Side-chain swaps in a minibinder against 1,4-dihydroxy-2-naphthoyl-CoA hydrolase

The starting design was a 69-residue minibinder, modelled with its first strand paired to a strand of a Myxococcota 1,4-dihydroxy-2-naphthoyl-CoA hydrolase and its first helix leaning on a target helix.

Target sequence: MRNSTPAFPVGFADPDGAAGPVTIRQGVAWGELDALGHVNHTVYLRWFENARFAWFERVGIAALMRERGGAVGPILARVSCDYRIPVGFPDAILTSVRCVELGRSSLTLRNSVWSEQHQAVVAEGEVVGVMFDYAAKRSTPISEAVRAAIHTLDGAAMHA

Starting binder: SRLRAEVAAQLKRMMAGNPTQIILKDGAGAIAEVRQDEDGRVWVRVGDEWKPLDELTDEEFERLERALQ

Predicted structure:
């Protein structure tokens, strides 16, 4: 097995030059390319999702979802992605995620995608989630335990 | 303290969706780097080398556990 890991770039995962608390590295698969030889734009949203789910594990949202059998959990209200540099193959990308805004029931996550081949941030985006109680069919407040975990993990980044 | 199996399960859940590596950071930099190999074994960066999770010393494991808090 090879023991090779690229250095994590300082300016990748955080607009202020600091990485976000959770970053996922993964390779680009050949099958993710479209007919123009670039990674299809929808794939970037899956990269955001992979990082977001790891973040859910860190802040206790994933555990809450498992405890409740999926009856309570975030529902996506909005996703945006700014595509800066097309990604090709071969490549590996690093997707960061951090919470930048936290409301009563809502959370806003920022993603950045850094490409090893380009040595640059190639895409950025935001996701707005709302904690939702599917049985009651309404939003529900983010619990104090989850809120505290988010502040511990992302507190410095949330409040510019 | 948590059991090593519980930590392994958490790390595997964070890597569901086919990432090759997770990097956890604080304001000072990387505090944990974790990979999963093709056989599902979890590897943790210790200094300049990668060690299987089940081969970490107790001190190394406690450091990883703190990074996951």
């Amino acid at each position: 097995m090879r023991n090779s890991t690229p250095a994590f770039p300082v300016g990748f995962a955080d607009p202020d030059g600091a990485a976000g608390p959770v970053t996922i590295r993964q390779g680009v698969a050949w099958g993710e390319l479209d007919a123009l030889g670039h990674v299809n734009h929808t794939v970037y949203l899956r990269w955001f999702e992979n990082a977001r789910f790891a973040w859910f594990e860190r802040v206790g949202i994933a555990a809450l979802m498992r405890e409740r059998g999926g009856a309570v959990g975030p529902i996506l209200a909005r996703v945006s992605c700014d595509y800066r540099i097309p990604v090709g193959f071969p490549d590996a990308i690093l997707t960061s995620v951090r919470c930048v805004e936290l409301g009563r029931s809502s959370l806003t996550l920022r993603n950045s995608v850094w490409s090893e081949q380009h040595q640059a941030v190639v895409a950025e985006g935001e996701v707005v989630g709302v904690m939702f109680d599917y049985a009651a069919k309404r939003s529900t407040p983010i619990s104090e335990a989850v809120r505290a975990a988010i502040h511990t993990l992302d507190g410095a980044a949330m409040h510019a | 303290s948590r059991l090593r199996a519980e930590v392994a399960a958490q790390l595997k859940r964070m890597m569901a969706g086919n990432p090759t590596q997770i990097i956890l950071k604080d304001g000072a930099g990387a505090i944990a780097e974790v990979r999963q190999d093709e056989d599902g074994r979890v590897w943790v960066r210790v200094g300049d080398e990668w060690k299987p999770l089940d081969e970490l010393t107790d001190e190394e494991f406690e450091r990883l556990e703190r990074a996951l808090q």

Backbone hydrogen bonds joined binder Thr20 and Gln21 to target Arg25, binder Ile23 to target Thr23, and binder Lys25 to target Pro21. On the helical side, binder Arg13 formed a salt bridge with target Glu57. All structures and outcomes here were computed, and none was confirmed by experiment.

The first trial, A16P, was predicted to improve binding over the start. Binder Ala16, in a loop, had no consistent partner, whereas proline rested against target Asn50. The binder shifted, bringing its Ile22 against target Val22 and giving up some contacts, including hydrogen bonds to target Asn50 and Arg25. Proline restricts the backbone, so it may have steadied the loop. The swap was kept.

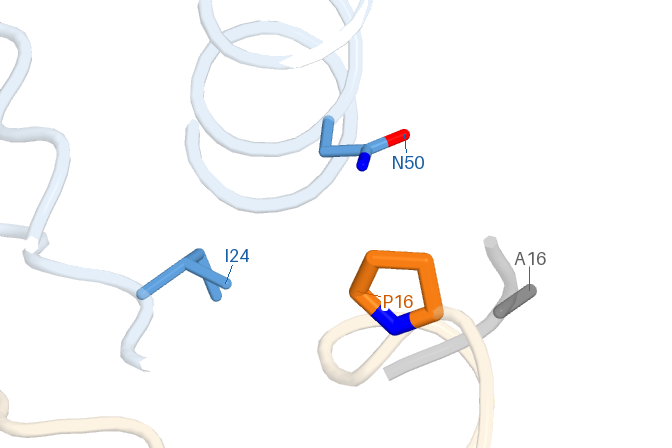
A16P near target Ile24 and Asn50, with the old side chain gray, the new one orange and target residues blue. Dashes in these pictures mark polar contacts in a single prediction; some don't hold up in repeat predictions, and the text doesn't count them.

As a variant of the best design so far, I22T+L24R was a far weaker predicted binder. On the pairing strand, binder Ile22 had touched target Val22 and Ile24, and binder Leu24 target Val22 and Arg58. The variant could not be placed reliably. Both swaps made a hydrophobic patch more polar, but this trial could not separate them.

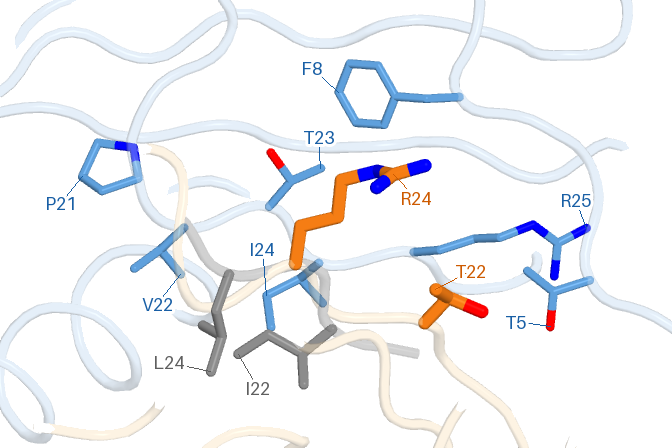
I22T+L24R overlaid on the earlier pose, near target Val22, Thr23 and Ile24.

R13L+W43Y was expected to weaken binding. Leucine in the first helix still touched target Glu57, but lost the salt bridge and the contact with target Arg66. Binder position 43, on the third strand, had no lasting target contact either way, making the missing charge the likelier, though unproven, cause.

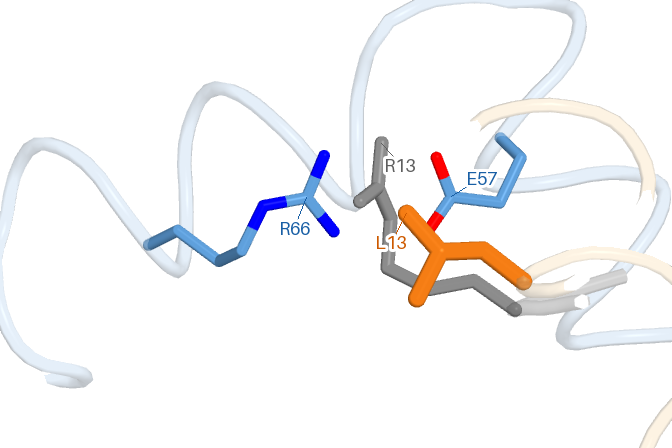
R13L beside target Glu57 and Arg66.

With M14W+G27Y, predicted binding deteriorated sharply. Binder Met14 had nestled against target Ala54, Glu57 and Arg58, while the loop's Gly27 had no regular partner. No dependable pose emerged. Tryptophan may have crowded the helices, or tyrosine may have distorted the loop.

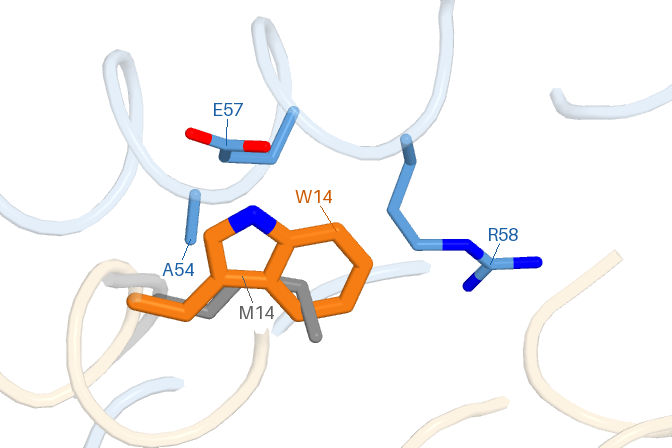
M14W overlaid on the earlier pose, near target Ala54, Glu57 and Arg58.

Tried alone, I22T made a far weaker predicted binder than the best design so far. Again the placement was uncertain. Threonine branches like isoleucine but is smaller and carries a hydroxyl, which probably suited the hydrophobic target Val22 and Ile24 poorly. This swap was enough to account for the I22T+L24R result.

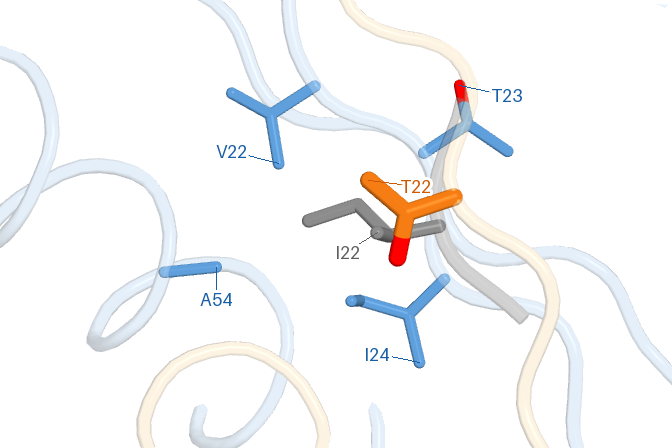
I22T overlaid on the earlier pose, near target Val22, Ile24 and Ala54.

W50Q was expected to reduce binding. Binder Trp50, on the fourth strand, had only grazed target Arg2, and glutamine brushed target Ser4 and Thr5 instead. The binder moved, losing its Ile22 contact with target Val22 and its backbone bond to target Pro21. Tryptophan may have supported the fold that positioned the pairing strand.

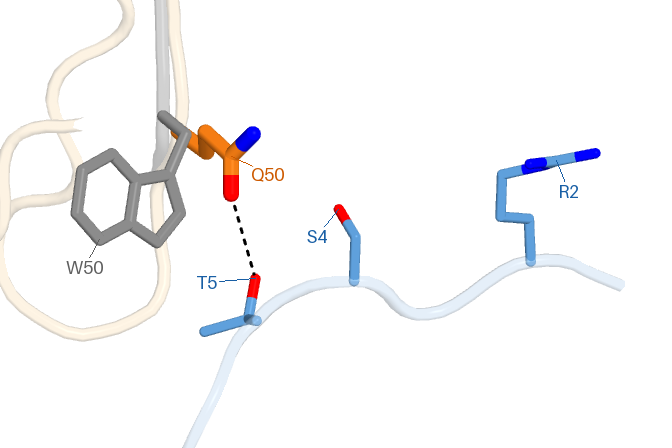
W50Q with target Arg2, Ser4 and Thr5.

With Q21W, computed binding fell below the best design so far. Tryptophan kept the strand's backbone bond to target Arg25 and lay against target Pro6 and Arg25. However, the pose changed and binder Ile22 left target Val22, so accommodating the large ring may have cost more than it gained.

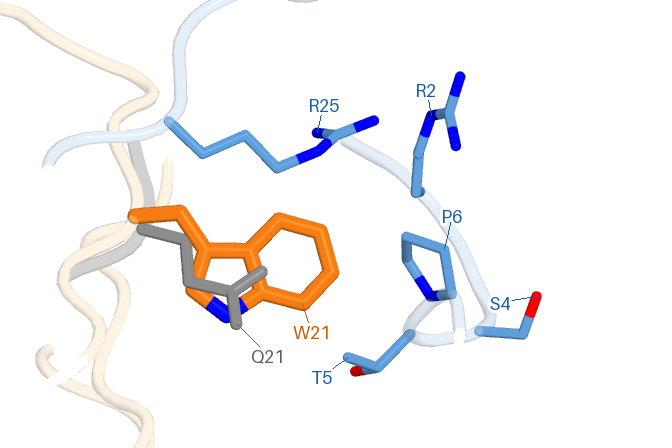
Q21W near target Thr5, Pro6 and Arg25.

P16L gave a weaker modelled binder. Proline had sat against target Asn50, but leucine only skimmed target Asn50 and Phe53. Binder Thr20 gained a hydrogen bond to the target Arg25 backbone, while binder Ile22 lost target Val22. Since proline beat both alanine and leucine, its ring probably mattered more than its size.

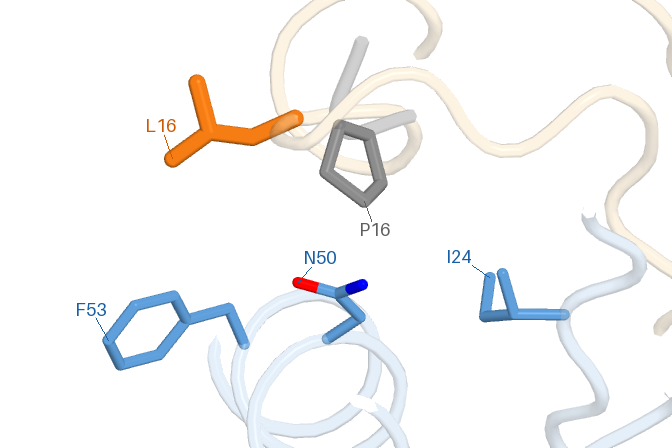
P16L with target Ile24, Asn50 and Phe53.

R13Q+Q21S was expected to weaken binding. Serine preserved the backbone bond to target Arg25. Glutamine still reached target Glu57 but made no salt bridge and no contact with target Arg66. That again suggested a role for the charge, although serine may have contributed.

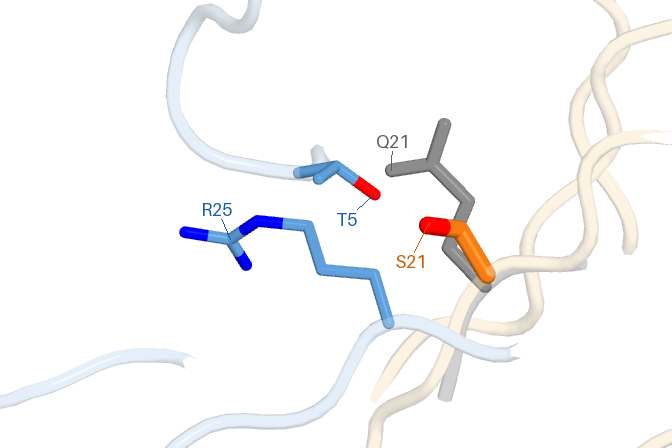
Q21S beside target Thr5 and Arg25.

With W43Y+W50S, predicted binding declined. Neither new side chain held a target contact, and the binder shifted, losing the Ile22 contact with target Val22 and the backbone bond to target Pro21. W50Q had brought the same losses, which hinted that removing Trp50 was responsible.

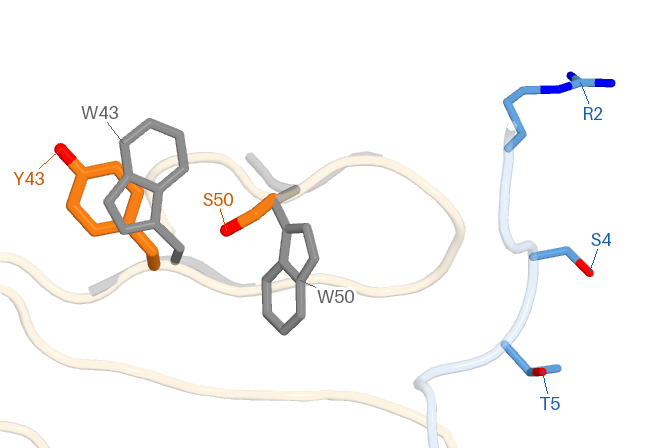
W43Y+W50S with target Arg2, Ser4 and Thr5.

As a variant of the best design so far, G27P was a stronger predicted binder. Glycine, in the loop after the pairing strand, had offered no side chain, whereas proline reached Thr152 on a target helix. Added surface and a stiffer loop could both have helped. G27P was carried forward with A16P.

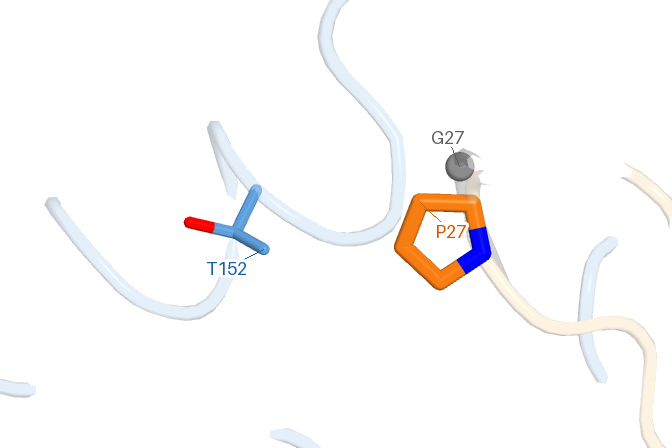
G27P beside target Thr152.

Q21F was expected to leave binding about as it was. Phenylalanine kept glutamine's backbone bond and packing with target Arg25 and added target Thr5, while binder Pro16 met target Ile24. The extra contacts brought no evident benefit, and the swap was not kept.

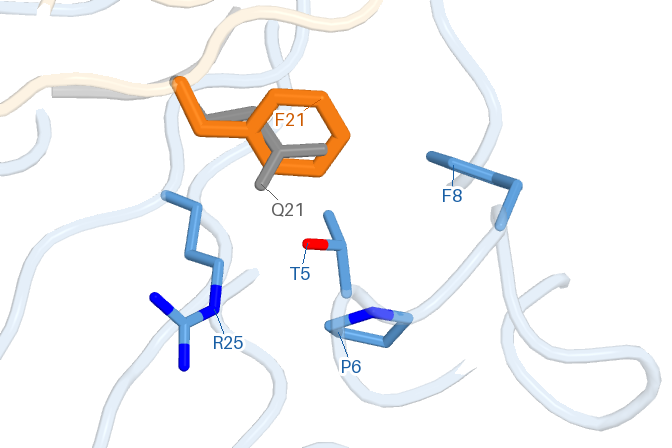
Q21F among target Thr5, Pro6, Phe8 and Arg25.

With R13E, modelled binding deteriorated. Glutamate still touched target Glu57, but the salt bridge became a meeting of negative charges. Arginine had itself been near the positive target Arg66, yet its attraction to Glu57 apparently outweighed that drawback, consistent with the leucine and glutamine trials.

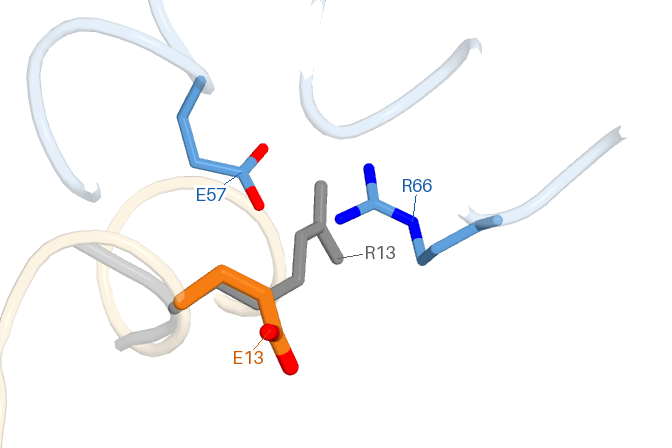
R13E with target Glu57 and Arg66.

L68K+Q69Y made a far weaker predicted binder. These residues at the binder's C-terminus had only brushed target Arg58, and the variant had no trustworthy pose. Such light contacts did not explain the drop, though lysine might have repelled Arg58 or disturbed the binder's second helix.

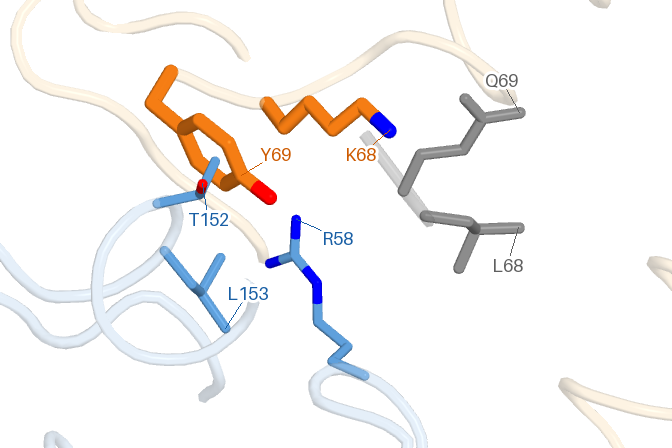
L68K+Q69Y near target Arg58, Thr152 and Leu153.

M14E+K25R was expected to weaken binding. Glutamate kept methionine's neighbours, perhaps unfavorably given the acidic target Glu57. Arginine retained the backbone bond to target Pro21 but lost the one to target Arg58. Among other rearrangements, binder Pro27 left target Thr152. Neither swap could be blamed alone.

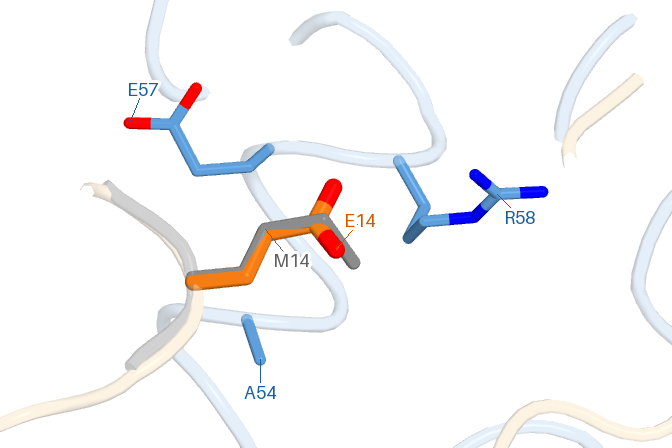
M14E against target Ala54, Glu57 and Arg58.

With Q21M+L24W, computed binding dropped steeply. Binder Gln21 had rested on target Arg25 and binder Leu24 on target Arg58, but the variant found no convincing placement. Since position 21 had tolerated phenylalanine, crowding by tryptophan at position 24 seemed the likelier cause.

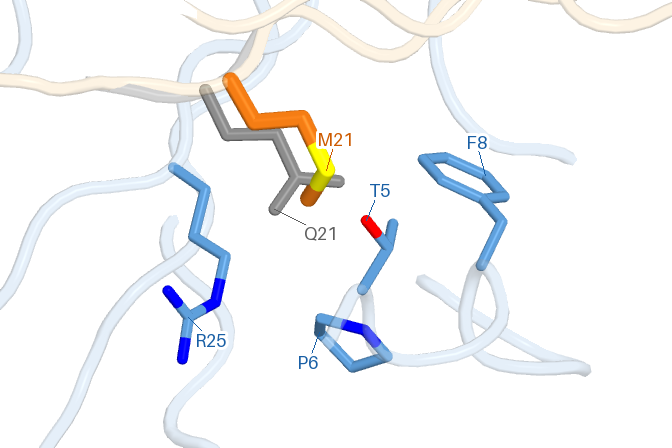
Q21M near target Thr5, Pro6, Phe8 and Arg25.

Q21E+D26N was a stronger predicted binder than the best design so far. Both strand positions kept their contacts, Glu21 with target Arg25 and Asn26 faintly with target Arg58. Binder Leu24 gained target Val22, binder Pro27 reached target Leu153, and the binder's Leu68 backbone bonded to target Arg58. Glutamate may have complemented the positive Arg25, but no salt bridge appeared and neither swap was tested alone. Both were kept.

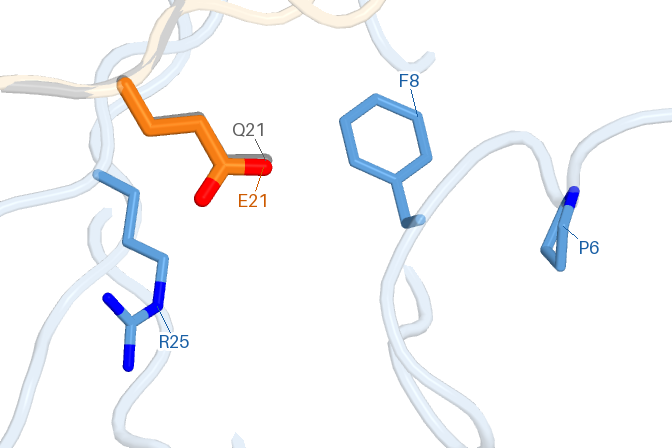
Q21E with target Pro6, Phe8 and Arg25.

L24M was expected to weaken binding greatly. Methionine still touched target Arg58 but lost target Val22. The backbones of binder Lys25 and Ala67 also lost their bonds to Arg58, and binder Pro27 parted from target Leu153. Hydrophobicity alone seemed insufficient, with leucine's branched shape probably organizing this corner.

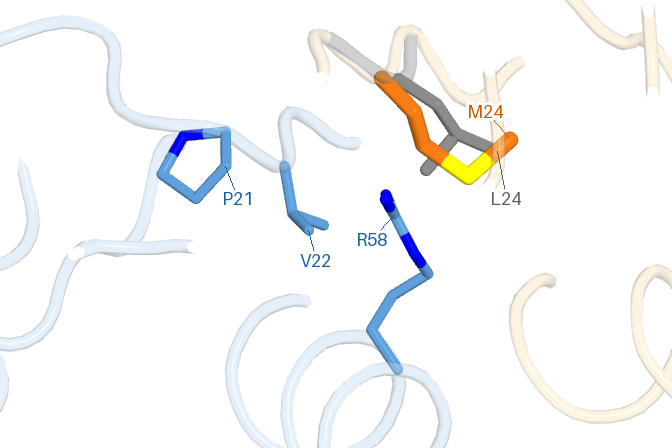
L24M beside target Pro21, Val22 and Arg58.

The best design overall was A16P+Q21E+D26N+G27P, predicted to bind far better than the start, with a confidently modelled interface.

Final binder: SRLRAEVAAQLKRMMPGNPTEIILKNPAGAIAEVRQDEDGRVWVRVGDEWKPLDELTDEEFERLERALQ

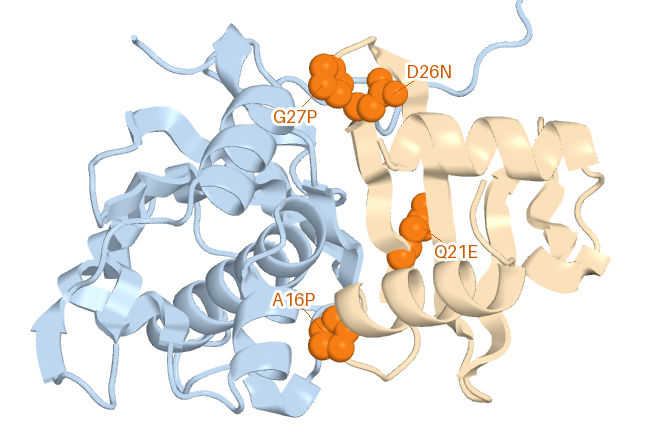
The final complex, with the target pale blue, the binder pale orange and side chains differing from the start as orange spheres.

The predictions favored a binder strand paired with target Pro21 through Arg25, presenting branched hydrophobic side chains: binder Ile22 against target Val22 and Ile24, and binder Leu24 against target Val22 and Arg58. On the binder's helix, they favored a positive Arg13 facing target Glu57 and, less certainly, a flexible, nonpolar Met14. Prolines suited loop positions 16 and 27, reaching target Asn50 and target Thr152 and Leu153 respectively, while binder Glu21 and Asn26 were favored as a pair.

They argued against a small polar residue at binder position 22, a different shape at 24, loss of the positive charge at 13 and tryptophan at 21. They also favored leaving binder Trp50 and the Leu68 and Gln69 pair alone, a reminder that residues with little target contact can still matter.